# Side-chain replacements in a minibinder against RimM

The starting design is a 63-residue minibinder modelled against the PRC barrel domain of ribosome maturation factor RimM from Bifidobacterium longum.

Target: ADEWYPKDLIGLEARLVEGNGLGLPAGQVVGKVVDVVDSPAQSLLKIRLTEPVVTGQNSKGEDVVEKTALVPFVEALVPDIDLEEQYLTLDPPGGL

Starting design: SLVTILVRRNPKDPGYYVIRAVDEDGNVMAVPVPAKLFTDEVVESFTEVLLREIEELRRRRAQ

Here is the predicted structure of the unmutated complex.
């Protein structure tokens, strides 16, 4: 069955799929799942990134860097989960 | 503090929307949403999450 408990997802390594929207290598590790945010409409994965990303600029012109990404837990964005090897895959769109 | 919520269709990937929370200091929290899941209920729920996350980020930076 394709059912997973939140406790099974926390700690999984997050790896990019082949052909992802970011244009990065298949299998590249981008972070780990640190939390599953339960929401009535749709659960979200909270992923701590291995490389913090620039998400904007503050009013002083300094880059704003974020160490966490939020990813809806849906097949389109999370195509694969491998509990034996302790990873899941991400298929993020470009332009984020 | 003032937080602005922006909802836009992703111009590089029209199969997705992006919900962004931006505060007065330029802190940003965002979540992509596949278009087929883009409902009022999802937007409302994800907006509440983004508001909490950006507030938590502000608290960490104030220390």
């Amino acid at each position: 069955a394709d059912e997973w408990y939140p406790k099974d997802l926390i700690g999984l390594e997050a790896r990019l799929v082949e052909g992802n929207g970011l244009g990065l290598p298949a299998g590249q590790v981008v972070g780990k799942v640190v939390d599953v945010v339960d929401s009535p409409a749709q659960s979200l994965l909270k992923i701590r990134l291995t490389e913090p990303v620039v998400t904007g600029q503050n009013s002083k012109g300094e880059d704003v860097v974020e160490k966490t990404a939020l990813v809806p837990f849906v097949e389109a964005l999370v195509p694969d989960i491998d509990l034996e090897e302790q990873y899941l895959t991400l298929d993020p769109p470009g332009g984020l | 503090s003032l937080v602005t919520i922006l909802v836009r269709r992703n111009p590089k990937d029209p199969g997705y929307y992006v919900i962004r929370a931006v505060d007065e200091d330029g802190n940003v929290m965002a979540v992509p949403v596949p278009a087929k899941l883009f409902t009022d209920e999802v937007v409302e729920s994800f907006t509440e999450v983004l508001l909490r996350e950006i507030e938590e980020l502000r608290r960490r930076r104030a220390q």

The binder's third strand lies across target Leu70 and Pro72, its helix runs past target Ala41, Leu44 and Lys46, and a loop meets the target segment around Pro93. All structures and binding outcomes here are computed, with no measurement behind them. Each design is compared with the template, the best sequence so far, and every replacement is in the binder.

## 1. Y16W+L37S+E56Q

This design is predicted to underperform the template. Trp16 adds target Ala76 to the contacts Tyr16 made, but Ser37 gives up target Val74 and Gln56 loses the salt bridge to target Lys46. These losses may outweigh the larger ring.

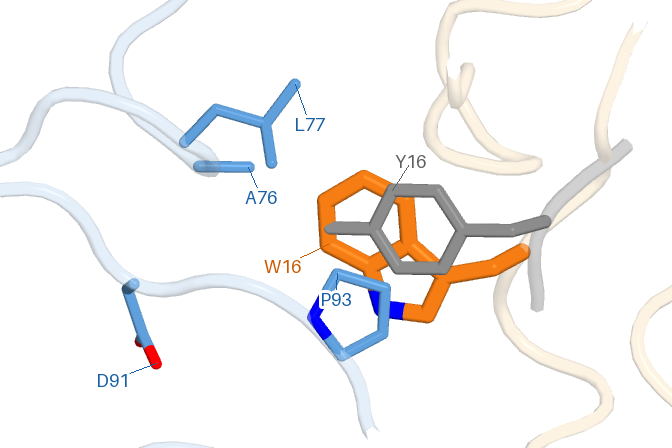
Y16W beside target Ala76, Leu77 and Pro93, with the old side chain gray, the new one orange and target residues blue. Here and below, any dashes link polar atoms that lie close in one sampled model; the text follows the consensus of the predictions, so the two can differ.

## 2. K12A+M29A+V42L

With these replacements in place, predicted binding is about the same. Ala12 leaves target Gly95, Ala29 leaves target Glu66 and Leu70, and Leu42 only grazes target Ala41. Either these contacts matter little, or small gains elsewhere compensate.

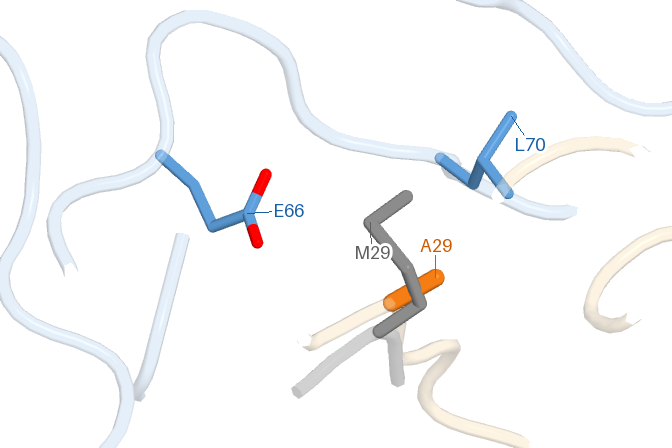
M29A beside target Glu66 and Leu70.

## 3. N10D+M29R+L57I

This design is expected to engage the target about as strongly as the template. Arg29 forms a salt bridge with target Glu66 and hydrogen bonds to target Thr68. Asp10, however, loses the hydrogen bond to the backbone of target Gly94, possibly cancelling that gain. Position 57 contributes little contact either way.

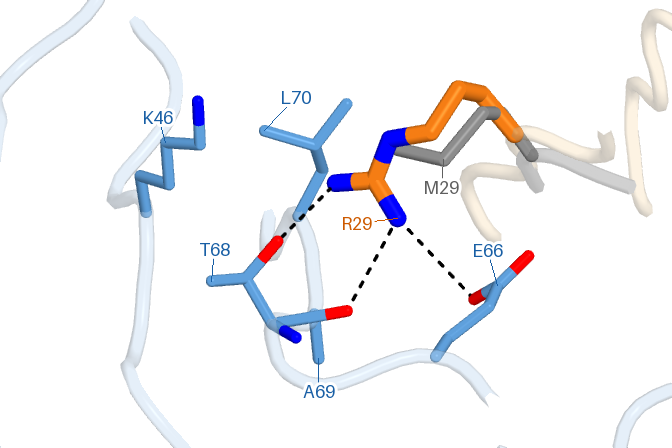
M29R beside target Glu66, Thr68 and Leu70.

## 4. G26S+F46H

The pair appears inconsequential for predicted binding. His46 keeps the packing against target Gln42 and Leu44 and trades contact with target Pro72 for a hydrogen bond to Gln42. Position 26 remains peripheral.

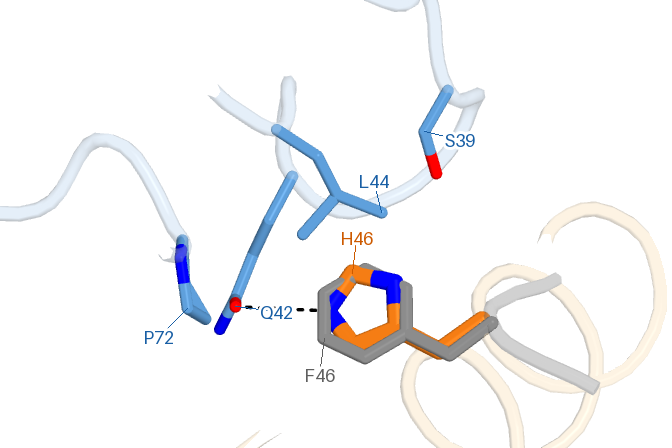
F46H beside target Gln42, Leu44 and Pro72.

## 5. V18M+R60N

The modelled grip is essentially unchanged. The longer Met18 reaches target Leu96, while Asn60 drops a marginal contact with target Glu66.

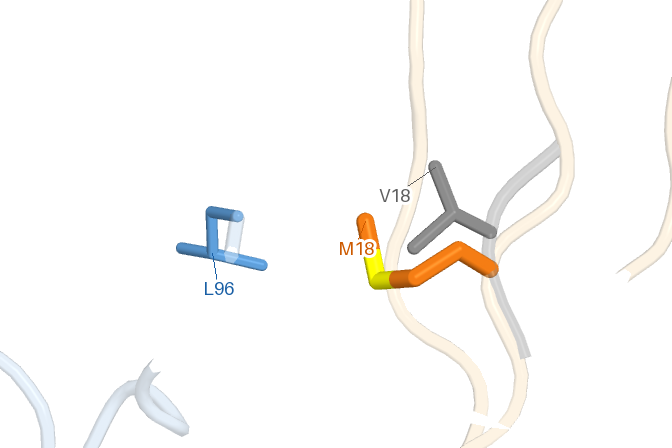
V18M beside target Leu96.

## 6. R20Q+E53F

Predicted affinity is far lower, and the binder can no longer be placed reliably. Phenylalanine cannot keep the salt bridge from binder Glu53 to target Lys46, a plausible cause. Binder Arg20 only brushes target Gly95 and Leu96, but its replacement may also matter.

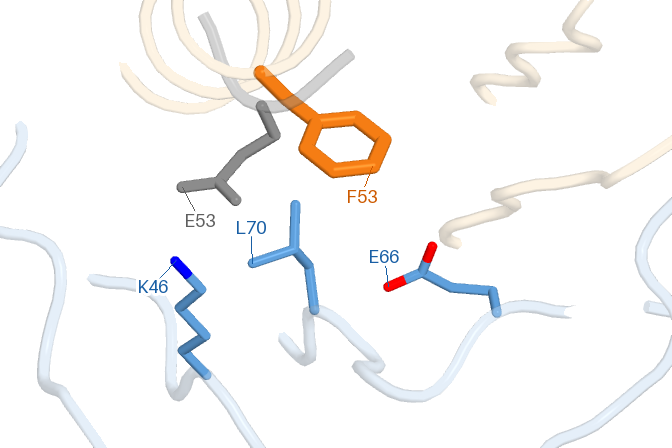
E53F, overlaid on the template's pose, near target Lys46, Glu66 and Leu70.

## 7. V28W+V49N+E53D

This design is predicted to underperform the template badly, and its binding position is uncertain. Trp28 adds bulk near target Thr55, and Asn49 puts a polar group where valine met target Val37 and Leu44. Asp53 keeps the charge but shortens the reach toward target Lys46. Any of these could be responsible.

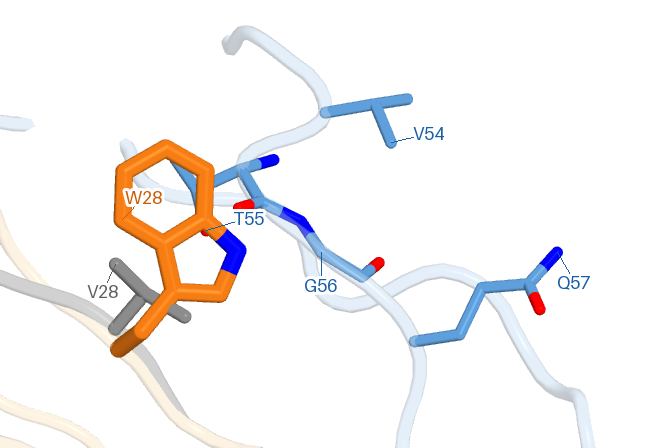
V28W, overlaid on the template's pose, near target Thr55, Gly56 and Gln57.

## 8. R20N+L50F

With this pair in place, predicted binding is much worse, and no dependable arrangement emerges. Both original residues make only slight target contact, so the interface does not explain the result. Disturbed packing within the binder is one possibility.

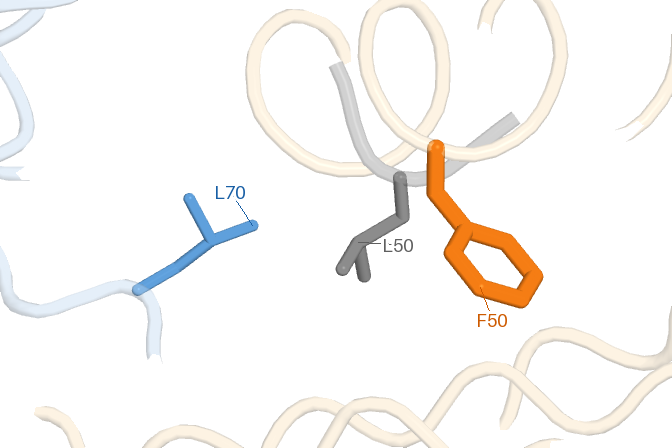
L50F, overlaid on the template's pose, near target Leu70.

## 9. M29R+A30R+S45D

This design is expected to engage the target more strongly and becomes the template. Both arginines form salt bridges with target Glu66, and Arg29 also hydrogen-bonds to target Thr68 and rests against Leu70. Asp45 keeps the hydrogen bond to target Ser39 and adds one to the backbone of Ala41, a loop amide being a natural partner for a carboxylate. Design 3 also contained Arg29 without a net gain, so no single replacement can be credited.

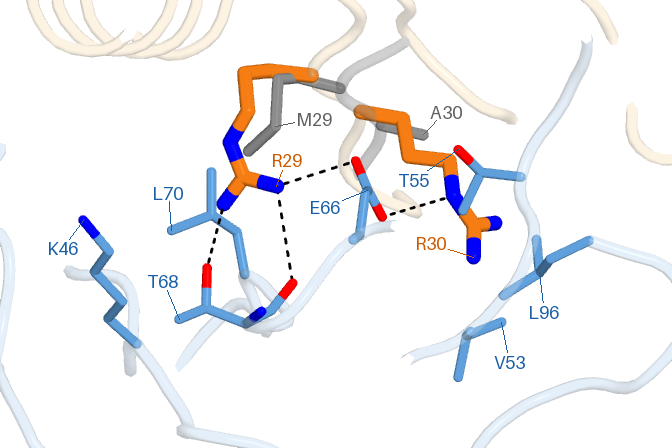
M29R and A30R near target Thr55, Glu66, Thr68 and Leu70.

## 10. K12A+P32V

The pair appears beneficial to predicted binding and is carried forward into a new template. Pro32 sat against target Pro72 and Leu96, whereas Val32 meets target Leu77 and Pro93. Valine suits both a strand and this nonpolar patch. Ala12 retains little contact and also occurred in the neutral design 2, which points to Val32 without isolating it.

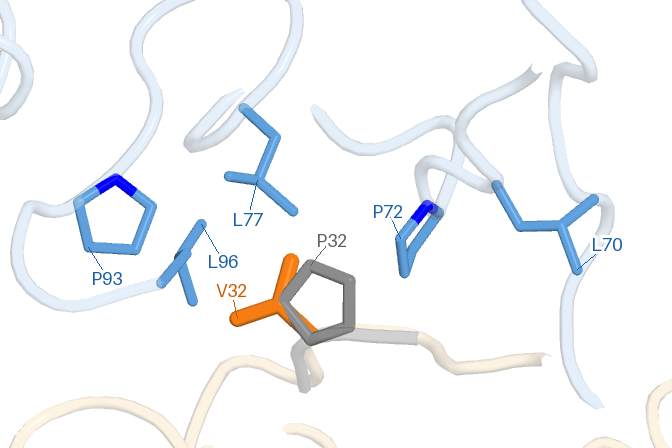
P32V among target Pro72, Leu77, Pro93 and Leu96.

## 11. V32Y+P34W+D45I

The modelled grip is far looser, with no trustworthy placement. Large rings replace compact residues that both lay against target Leu77, and may crowd it. Ile45 also lacks the carboxylate that bonded to the backbone of target Ala41.

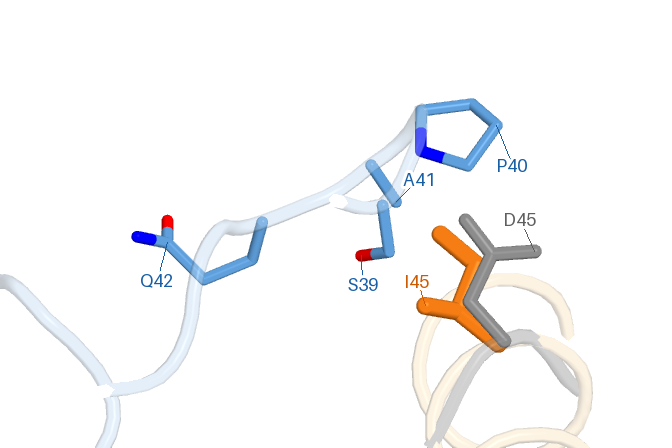
D45I, overlaid on the template's pose, beside target Ser39, Pro40 and Ala41.

## 12. Y16K+D45E

Predicted affinity is far lower. Glu45 reproduces the contacts of Asp45, but Lys16 keeps only target Pro93 and loses Leu77. Binder Asn10 also loses its hydrogen bond to target Gly94. Placing a charge on the nonpolar patch is the likelier cause, though the longer acid is not excluded.

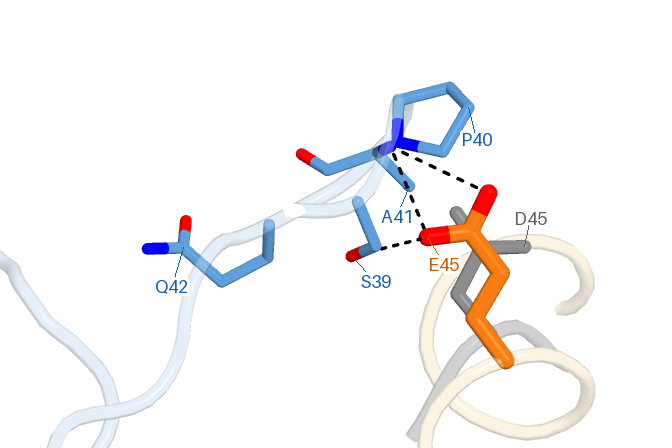
D45E beside target Ser39, Pro40 and Ala41.

## 13. A12F+D13T+V32A

This design is predicted to fall far short of the template. Phe12 gains contact with target Gly95, and Thr13 hydrogen-bonds to the backbone of target Gly94. Ala32, however, hardly reaches target Leu77 and Pro93, and the added loop contacts probably cannot make up for that lost packing.

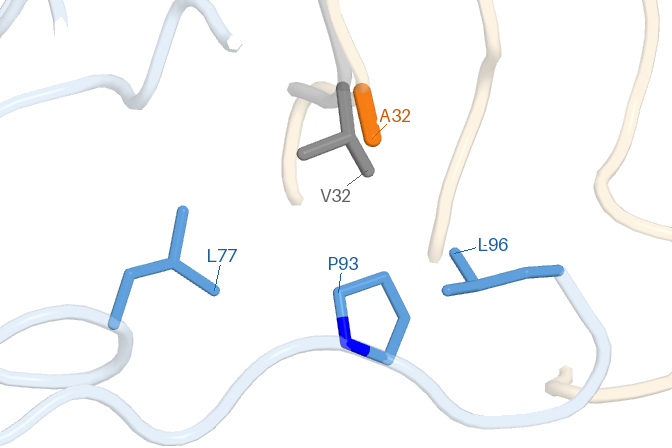
V32A beside target Leu77, Pro93 and Leu96.

## 14. A12F+L50M

With these replacements in place, predicted binding is worse. Phe12 again meets target Gly95, and Met50, like leucine, only skims target Leu70. Elsewhere, binder Arg30 loses its salt bridge to target Glu66, which may account for the decline, although neither replacement obviously explains that shift.

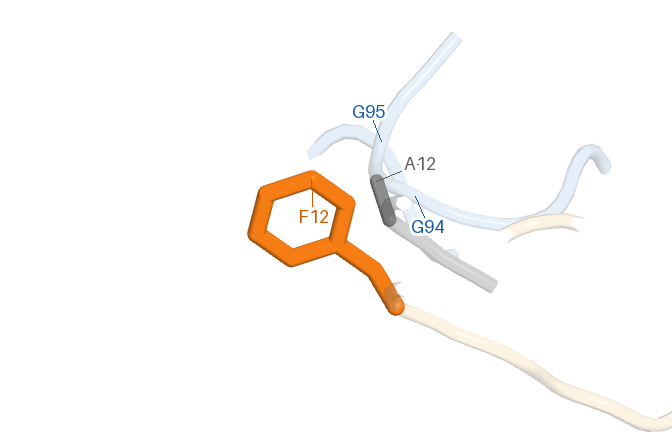
A12F beside target Gly94 and Gly95.

## 15. E24D+E41R

This design is expected to engage the target much as the template does. Position 24 stays off the interface, and Arg41 adds modest contact with target Ala41. The charge reversal is presumably tolerated because neither residue has a charged partner on the target.

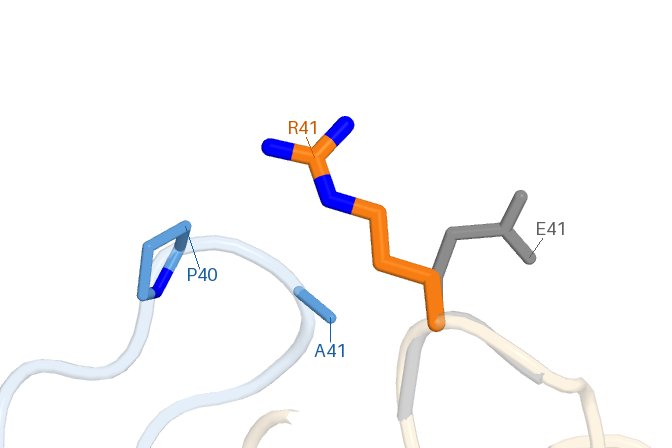
E41R beside target Pro40 and Ala41.

## 16. V42L+R60A

The pair appears inconsequential for predicted binding. As in design 2, Leu42 makes less contact with target Ala41 than valine does. Position 60 has no lasting target contact before or after.

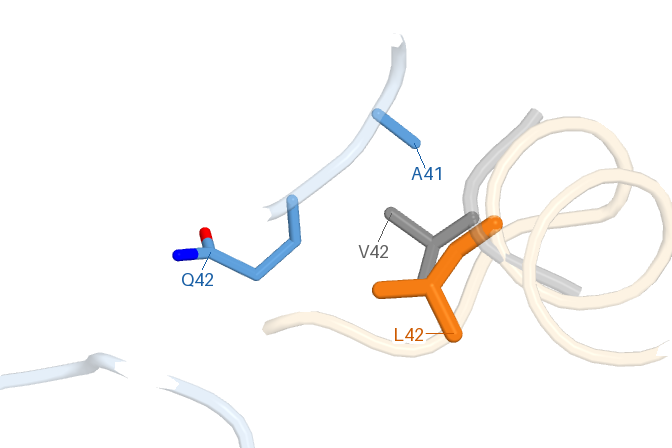
V42L beside target Ala41 and Gln42.

## 17. R29K+F46Q

The modelled grip is looser. Lys29 keeps the salt bridge to target Glu66 but loses Thr68 and Leu70, and binder Arg30 disengages from Glu66. Gln46 exchanges target Pro72 for a hydrogen bond to the backbone of target Gln42. His46 made a similar trade without a net penalty, so suspicion falls more on the loss of arginine's broader hydrogen bonding.

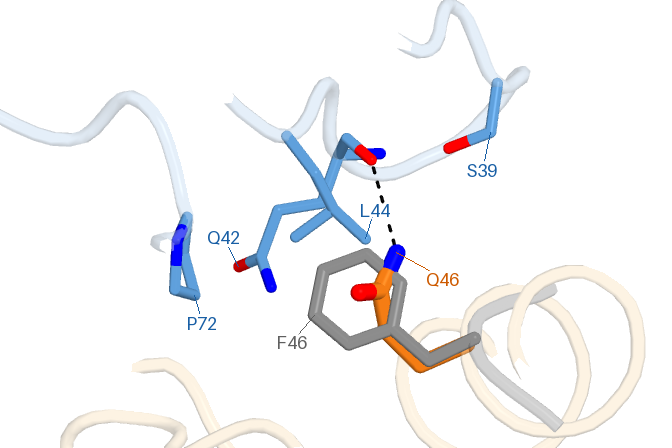
F46Q beside target Gln42, Leu44 and Pro72.

## 18. R29M+E53N

Predicted affinity is far lower. Met29 gives up the polar contacts with target Glu66 and Thr68, while Asn53 reduces the salt bridge with target Lys46 to a hydrogen bond. Removing both charge pairings together probably explains the size of the drop.

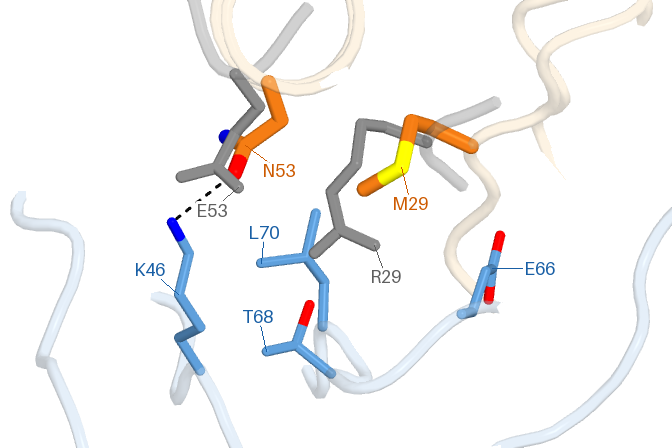
R29M and E53N near target Lys46, Glu66, Thr68 and Leu70.

## 19. A12V+L50F+E53K

This design is predicted to underperform the template by a wide margin, and its placement is unreliable. Lys53 sets a positive charge where glutamate paired with target Lys46, which should be repulsive. Phe50 also occurred in the much weaker design 8, and the effect of Val12 cannot be separated.

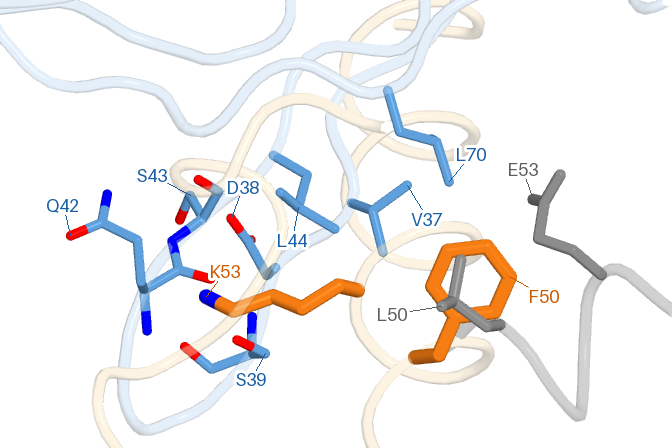
E53K and L50F, overlaid on the template's pose, near target Val37, Leu44 and Leu70.

## The best design and what the target favors

Design 10 is the best overall. It carries K12A+M29R+A30R+P32V+S45D and is predicted to bind far better than the starting design, with a confidently modelled interface.

Final design: SLVTILVRRNPADPGYYVIRAVDEDGNVRRVVVPAKLFTDEVVEDFTEVLLREIEELRRRRAQ

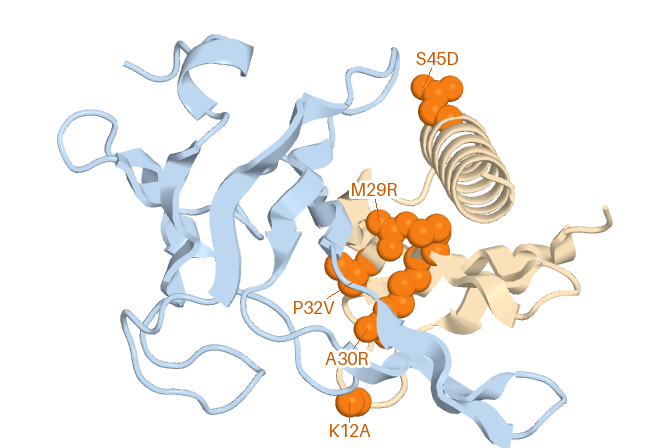
The final complex, with the target pale blue, the binder pale orange and side chains that differ from the start as orange spheres.

The predictions favor complementary charges beside a nonpolar center. Binder Arg29 and Arg30 face target Glu66, with Arg29 also bonding to target Thr68, and binder Glu53 pairs with target Lys46. Every design that replaces Glu53 is predicted to be far worse, though each includes other changes. At the target loop from Ser39 to Ala41, the favored binder residue is a short acid, Asp45.

In the center, the predictions favor a medium-sized hydrophobic residue at binder position 32 and tyrosine at 16, both against target Leu77 and Pro93. Binder Val31, Pro34, Leu37, Phe46 and Val49 complete the packing, and histidine appears tolerable at 46. Binder positions 24, 41, 42 and 60 accept the replacements tried.

The models argue against a much smaller or larger residue at binder position 32, a charge at 16, and weakening either charge pairing. Binder Arg20 and Leu50 are also best retained despite their slight target contact, since every design that alters them is predicted to bind worse.